# Tuning a nanobody against an Alicyclobacillaceae spore coat protein

The starting design is a 124-residue nanobody (VHH) that the modelling cannot place with confidence on its target, a spore coat protein from Alicyclobacillaceae (possibly one domain of it). All structures and binding effects here are computed, not measured.

Target sequence: MACTEALLDALTQTHRALMAYSRCLDVLEDKEERDRFEQVCVDLATQAKTLQDHLLGYALYWGHGRGDVKGSDPA

Starting nanobody: QVQLQESGGGLVQAGGSLKLSCTASGLVNEYISLGWFRQIARKKREFVASITSIDGITNYLDSVKGRFIISRDDAKNTLYLQMNSLKPEDTAVYYCAARFADGGLRNPERYSYWGQGTQVTVSS

Structure prediction before any mutation:
Amino acid sequence: MACTEALLDALTQTHRALMAYSRCLDVLEDKEERDRFEQVCVDLATQAKTLQDHLLGYALYWGHGRGDVKGSDPA
Amino acid sequence: QVQLQESGGGLVQAGGSLKLSCTASGLVNEYISLGWFRQIARKKREFVASITSIDGITNYLDSVKGRFIISRDDAKNTLYLQMNSLKPEDTAVYYCAARFADGGLRNPERYSYWGQGTQVTVSS
Repeated sequence: MACTEALLDALTQTHRALMAYSRCLDVLEDKEERDRFEQVCVDLATQAKTLQDHLLGYALYWGHGRGDVKGSDPA
Repeated sequence: QVQLQESGGGLVQAGGSLKLSCTASGLVNEYISLGWFRQIARKKREFVASITSIDGITNYLDSVKGRFIISRDDAKNTLYLQMNSLKPEDTAVYYCAARFADGGLRNPERYSYWGQGTQVTVSS
């Protein structure tokens, strides 16, 4: 839980970067340049999904009724 | 890495139906727009249908409107094309494609990721 707020911020900034690149892709005419920026978007979207899955896992694990935040977490 | 894989092609009689599937791996579907294209031998790839990312806005080639239905199931990372009332003119290799923007979806040059294609053959 200690870094949950930081991970939420990281997710927000990643989404903003994706939006910016997506707008750039709509105006770029050069295919090689578009393909390079598409790969950047793939990488950023993968990171966003990783963050989302982590945050959802925390919410489900801690929200399922453990009143005490310390426990034996599975690996 | 990004991989798109089409399936569901085959031989069908005119008037028949087929449902194509495209599975995507390495992509986060909520950020991508998807399209179907087709190619008759030695011709340029022709736009068939597209569906935008979150809002699910669809677009179709005029000659397939009312016969083809594009859809997506993001939980399964799968894009579909239901093809009804098939005609011999629909015979082609069908490709799915993906990009991280909502514009230019009719233009195959705008898509960076493509499947290998699935053959659809419509006999008279």

Numbering runs sequentially along each chain rather than following an antibody scheme. Every substitution is in the binder, and each trial is built on and compared with the reference, meaning the best design so far.

## Trial 1: Y113S

Against the target, Y113S makes for an essentially unchanged binder in the prediction. This CDR3 position loses its aromatic ring but keeps a hydroxyl. Neither version has a reliable pose, so there are no contacts to compare. The starting design remains the reference.

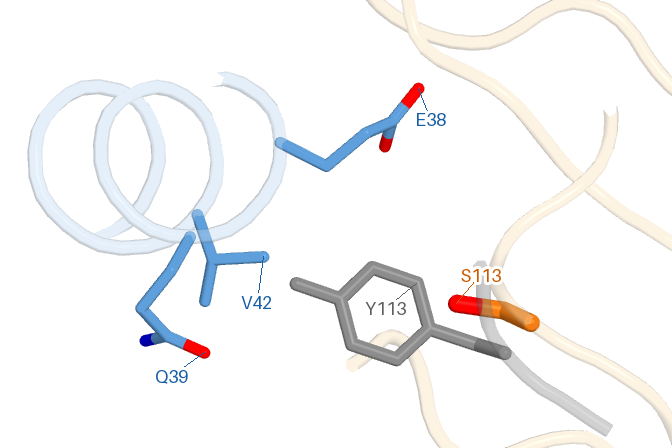
Y113S, with the old side chain in gray, the new one in orange and target residues E38, Q39 and V42 in blue. In every panel, a dashed line is a polar contact in that particular model; the text goes by what most predictions agree on, which may be fewer bonds.

## Trial 2: R110N

What R110N produces is weaker predicted binding. A long, positively charged CDR3 side chain becomes a short, neutral amide. Reach or charge could matter, but without a dependable pose for either design that is only a guess. R110 stays.

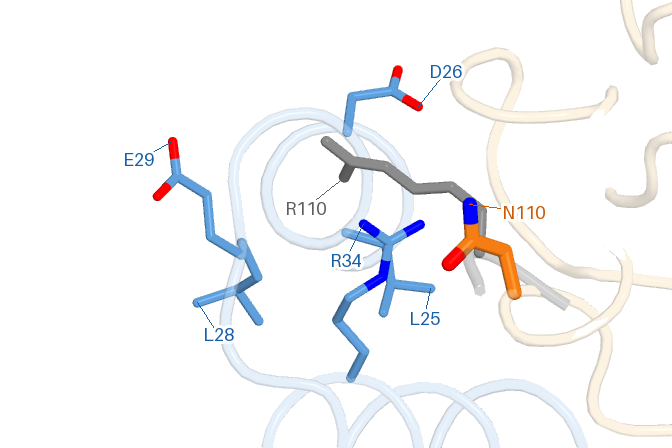
R110N beside target L25, D26, L28, E29 and R34.

## Trial 3: R99Q/R110W

The R99Q/R110W variant seems, as modelled, to bind less strongly than the reference. CDR3 gives up two positive charges and gains a bulky indole. The placement is still uncertain, and the two effects cannot be separated. Neither substitution is kept.

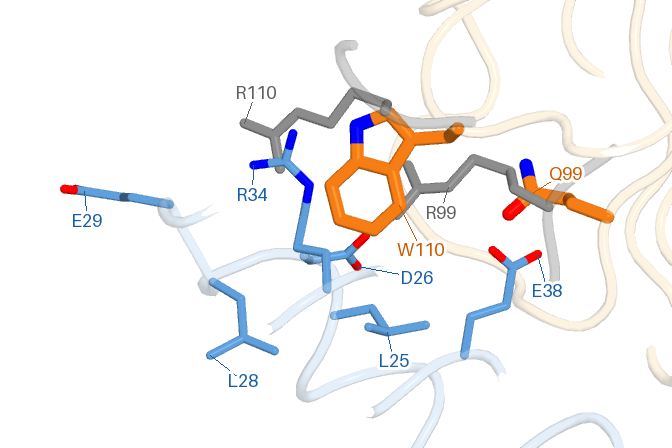
R99Q/R110W with target L25, D26, L28, E29, R34 and E38.

## Trial 4: Y113D

The complex bearing Y113D is predicted to be looser than the reference complex. Since serine is tolerated here, the added negative charge is a likelier cause than the missing ring, though no trustworthy pose exists to check this against. The reference is unchanged.

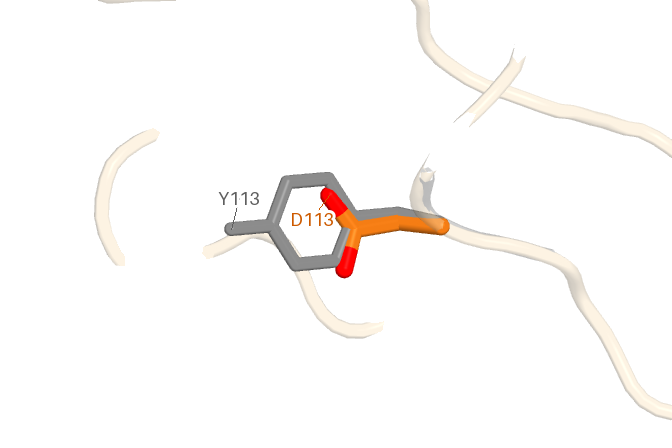
Y113D, with the old binder laid onto the new pose and no target residue close enough to draw.

## Trial 5: F100M/Y113F

F100M/Y113F improves predicted affinity for the target, and the nanobody now takes up a well-defined pose. In CDR3, M100 rests against target E38, C41 and V42 and makes backbone hydrogen bonds with S22 and E38. Binder F113 lies against target E38 and V42.

A flexible methionine and a ring without a hydroxyl both plausibly suit this partly nonpolar helical surface, but neither can be credited alone. Both go into the new reference.

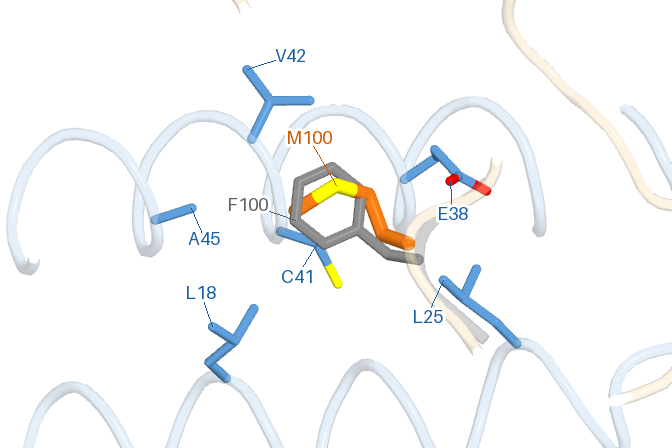
F100M among target L18, L25, E38, C41, V42 and A45.

## Trial 6: I32F

For the I32F variant, computed binding is far stronger than that of the reference. In CDR1, isoleucine has no lasting contact with the target, whereas the longer phenylalanine reaches target V42.

The surroundings adjust too. Binder M100 trades its packing against E38 and V42 for target L18 and L25, binder R110 gains a hydrogen bond to the L25 backbone, and binder L27 eases off V42. The ring probably helps both by covering a hydrophobic spot and by reseating CDR3. I32F is carried forward.

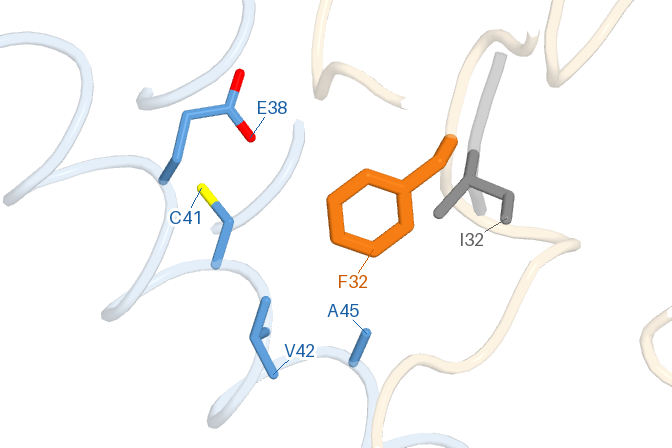
I32F next to target E38, C41, V42 and A45.

## Trial 7: E30H/M100F

E30H/M100F makes for a far worse predicted binder. In CDR1, E30 only grazes target Q52, and histidine finds no steady partner. Binder F100 keeps methionine's contacts with target L18, S22, L25 and C41, along with the backbone hydrogen bond to E38.

These contacts do not explain so large a drop. The lost charge or the stiffer ring could be responsible, and both substitutions are discarded.

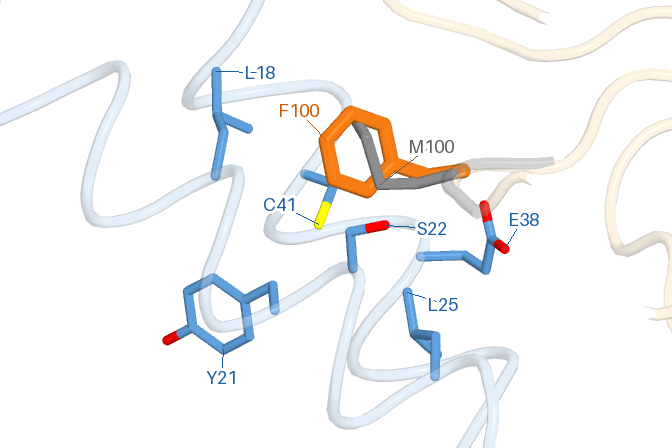
M100F among target L18, Y21, S22, L25, E38 and C41.

## Trial 8: V28P/D102Q/R110W

What V28P/D102Q/R110W produces is much weaker modelled binding. In CDR1, P28 touches target A45 and K49 just as valine does, and in CDR3, Q102 brushes target S22 and D26 as aspartate does.

The visible change is at binder position 110. Arginine hydrogen-bonds to the backbone of target L25, D26 and L28, where a helix runs into a loop, while tryptophan merely leans on D26 and R34. Losing those bonds may contribute, but this trial does not isolate it. The reference stands.

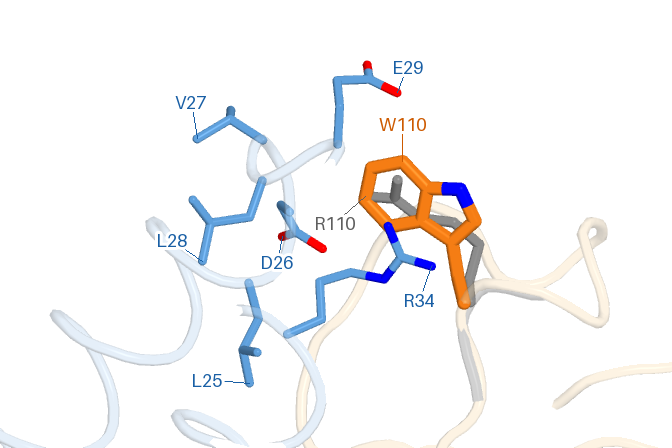
R110W beside target L25, D26, V27, L28, E29 and R34.

## Trial 9: L27N/E109R/R110L

It seems from the prediction that L27N/E109R/R110L binds far less strongly than the reference, and the pose becomes uncertain. In the reference, CDR1 residue L27 only skims target V42, while CDR3 residue E109 makes a backbone hydrogen bond with target R34.

An arginine at 109 might be repelled by R34, and a leucine side chain at 110 cannot donate hydrogen bonds. Either could unseat the loop. None of the three is kept.

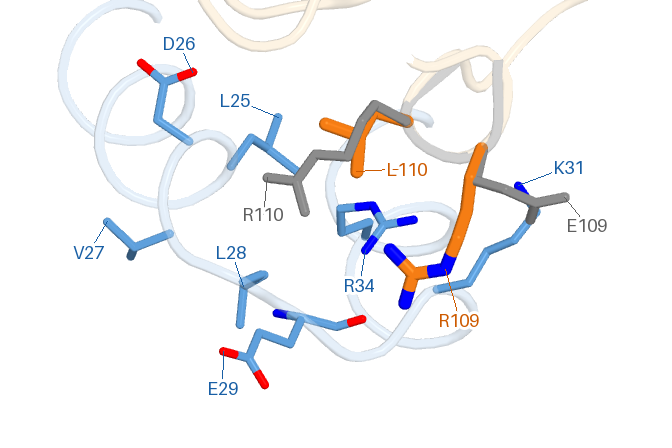
E109R/R110L laid onto the earlier design's pose, with target L25, D26, V27, L28, E29, K31 and R34.

## Trial 10: V28P

The complex bearing V28P alone is expected to be far looser than the reference complex. Valine sits against target A45 and K49, but here proline holds only K49. Binder Y31 also loses target A48, F32 loses V42 and M100 loses L18.

New contacts from binder L27 to target A45 and T46, and from M100 to E38, evidently do not compensate. In this sequence context, proline's constrained backbone may shift CDR1 out of register. The reference keeps valine.

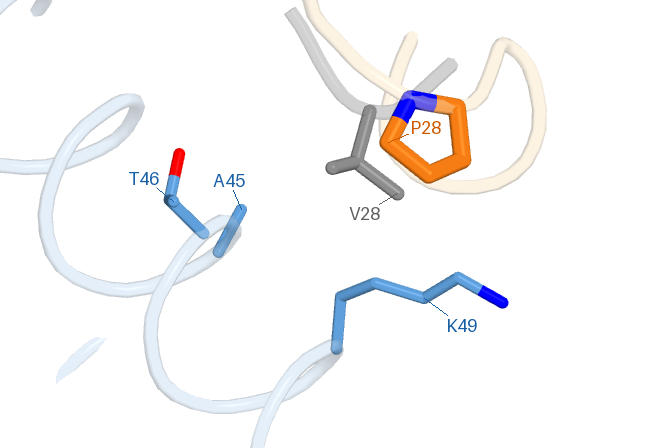
V28P against target A45, T46 and K49.

## Trial 11: Y31P/F32V

Y31P/F32V greatly weakens predicted affinity and leaves no reliable pose. In the reference, CDR1 residue Y31 hydrogen-bonds to target H15 and Q52 while nestling against H15, L18, A45 and A48, and neighboring F32 covers target V42.

Proline and valine offer neither the reach of those rings nor the hydroxyl, so the pair probably removes a major anchor. It is not carried forward.

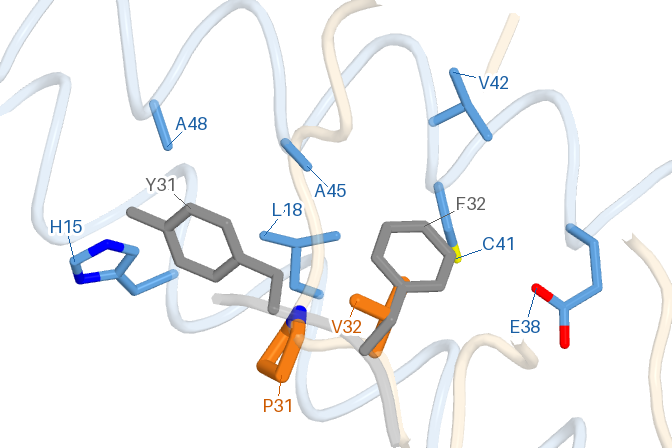
Y31P/F32V laid onto the earlier design's pose, with target H15, L18, E38, C41, V42, A45 and A48.

## Trial 12: R110K/S112V

For R110K/S112V, computed binding is weaker than that of the reference. Lysine stays near the like charge of target R34 but lacks arginine's hydrogen bonds to the target backbone. Also in CDR3, V112 contacts target D35 and E38 but cannot make serine's hydrogen bond to D35.

Extra packing appears, from binder F32 to target C41 and from binder A101 to target L25 and D26. It apparently does not repay the lost polar contacts, and the reference holds.

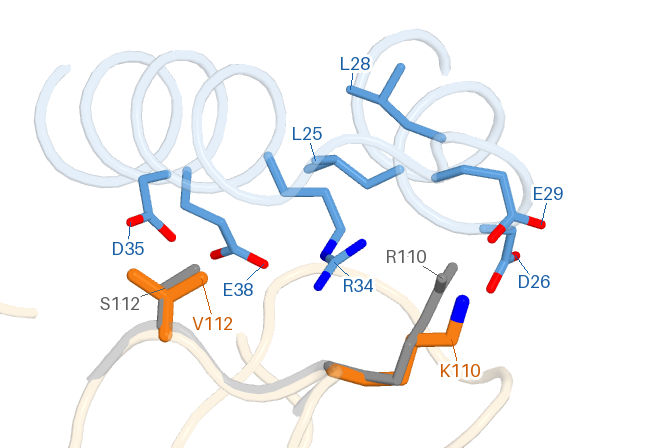
R110K/S112V with target L25, D26, L28, E29, R34, D35 and E38.

## Trial 13: G26D/Y31R

Against the target, G26D/Y31R makes for a much poorer predicted binder, with no dependable placement. G26 in CDR1 hardly reaches target V42, though its flexibility may matter to the loop. Arginine at 31 would put a charge where tyrosine's ring meets nonpolar target L18, A45 and A48. That mismatch is a plausible cause, but G26D may share the blame. Both are dropped.

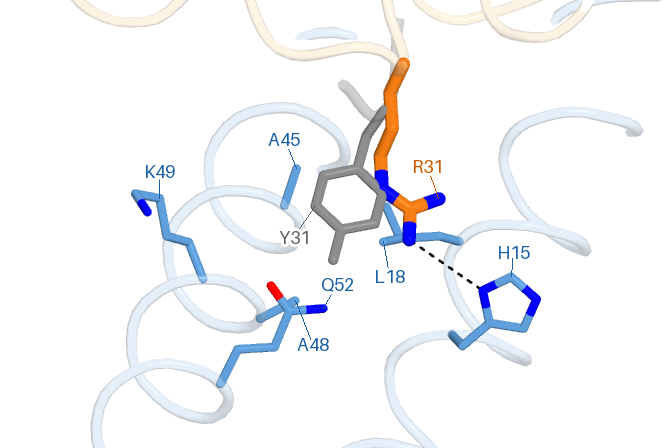
Y31R with target H15, L18, A45, A48, K49 and Q52.

## Trial 14: Y31W/R110W

What Y31W/R110W produces is far weaker predicted binding. W31 still meets target H15, L18 and A45, but loses A48 and the hydrogen bonds to H15 and Q52. W110 lies against target D26, L28 and R34 without arginine's hydrogen bonds.

Binder M100 moves from target L18 and L25 toward V42, which F32 leaves, while binder S112 gains a hydrogen bond to target E38. Aromatic bulk seems a poor replacement for this pair's polar groups. The reference is retained.

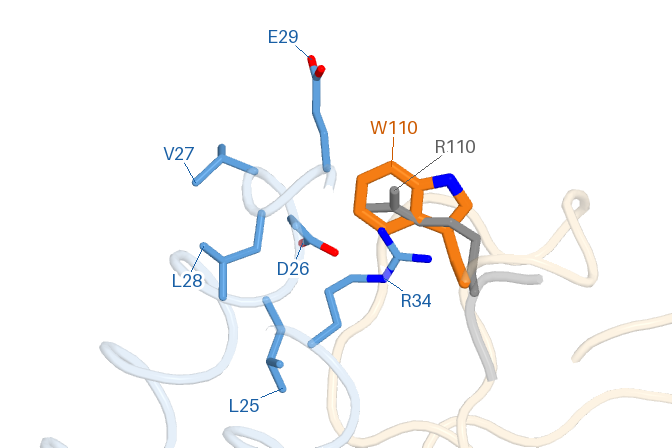
R110W near target L25, D26, V27, L28, E29 and R34.

## Trial 15: V28P/A101G/D102Q

The V28P/A101G/D102Q variant seems, as modelled, to bind more strongly than the reference. P28 keeps both of valine's partners, target A45 and K49. In CDR3, G101 lightly touches target S22, L25 and D26, as alanine does, and now E38 as well. Q102 turns a glancing contact with target D26 into a backbone hydrogen bond.

Glycine may let CDR3 relax, and glutamine removes a negative charge near D26. Since V28P alone does badly, one or both of its companions presumably change how proline is accommodated. All three enter the new reference.

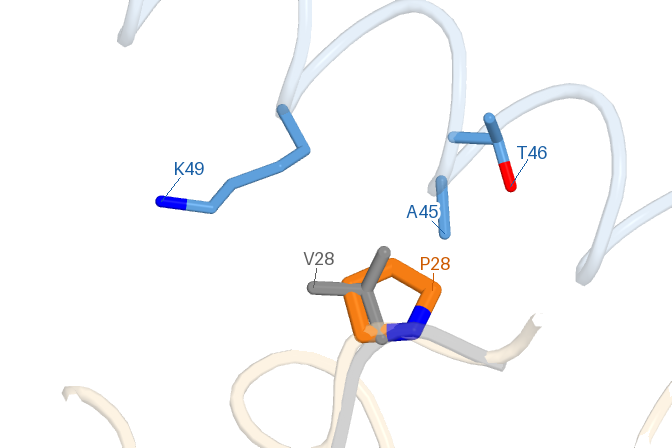
V28P beside target A45, T46 and K49.

## Trial 16: R110W

The complex bearing R110W is predicted to be far looser than the reference complex. In this reference, R110 simply sits near the like charge of target R34, so losing its earlier hydrogen bonds cannot be the explanation. Tryptophan even adds packing against D26 and R34.

The cost may lie farther away. Binder P28 loses target A45, F32 loses V42 and E30 loses a hydrogen bond to Q52, although binder L27, I54 and M100 pick up A45, M19 and V42, respectively. The indole may be nudging the whole nanobody out of position. Arginine stays.

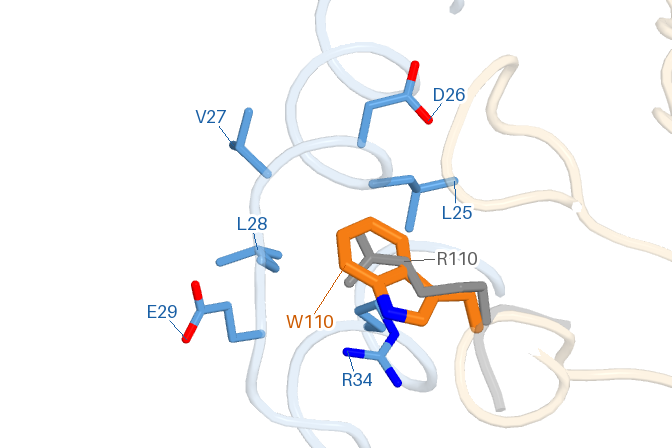
R110W alongside target L25, D26, V27, L28, E29 and R34.

## Trial 17: D55E/R110W

D55E/R110W sharply weakens predicted affinity. Neither acid at CDR2 position 55 makes a steady target contact, and W110 again rests on target D26 and R34. Binder M100 slips from target S22 and L25 toward E38 and V42, while binder L27 replaces framework residue V2 against V42.

R110W alone is enough for a large drop, and D55E does not rescue it. Neither is kept.

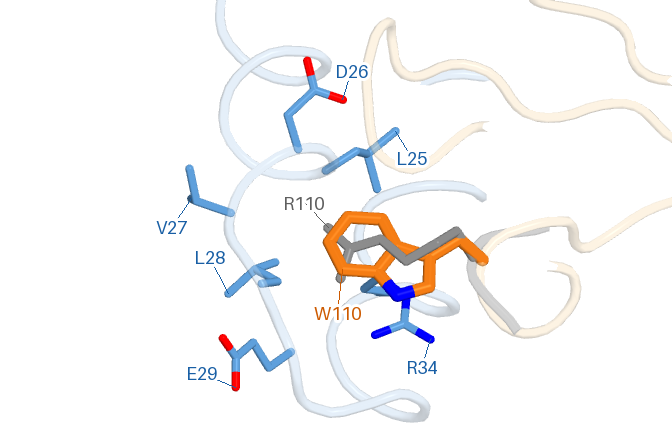
R110W with target L25, D26, V27, L28, E29 and R34.

## The final design and what the target wants

The best design is the reference from trial 15, which carries V28P/I32F/F100M/A101G/D102Q/Y113F. It has a confidently modelled interface and is predicted to bind far better than the start.

Final sequence: QVQLQESGGGLVQAGGSLKLSCTASGLPNEYFSLGWFRQIARKKREFVASITSIDGITNYLDSVKGRFIISRDDAKNTLYLQMNSLKPEDTAVYYCAARMGQGGLRNPERYSFWGQGTQVTVSS

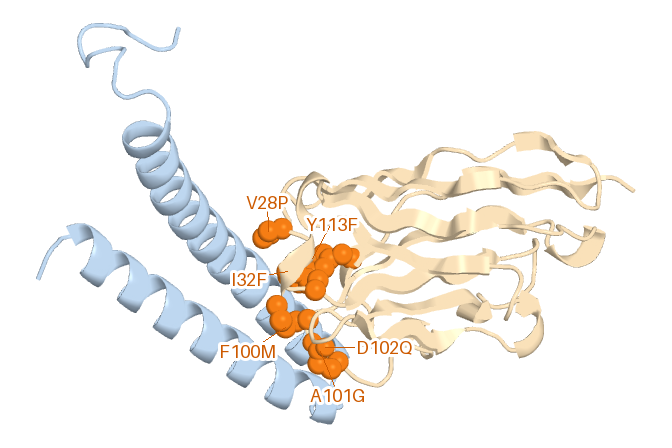
The whole final complex, with the target in pale blue, the binder in pale orange and side chains that differ from the start as orange spheres.

The predictions favor a hydrophobic center laid across the target's helices. Binder M100 covers target L18, L25 and C41, while F32 and F113 gather around target V42 with help from framework V2. Phenylalanine at 32 is the only gain isolated as a single substitution. At 31 the preference is for tyrosine, which combines nonpolar packing with hydrogen bonds to target H15 and Q52.

Around that center, they favor polar partners. Binder E30 hydrogen-bonds to target Q52, S112 does so to D35, and R99 forms a salt bridge with D26. Backbone hydrogen bonds link binder Q102 and G103 to D26, and binder E109 to R34. Arginine is preferred at 110 despite the nearby positive charge, as every variant that replaces it fares worse.

The predictions argue against tryptophan at 110, aspartate at 113, stripping the rings from 31 and 32, and trading hydrogen bonds for extra packing. Proline at 28 is favored only alongside G101 and Q102 with R110 intact, so those residues are best carried as a set.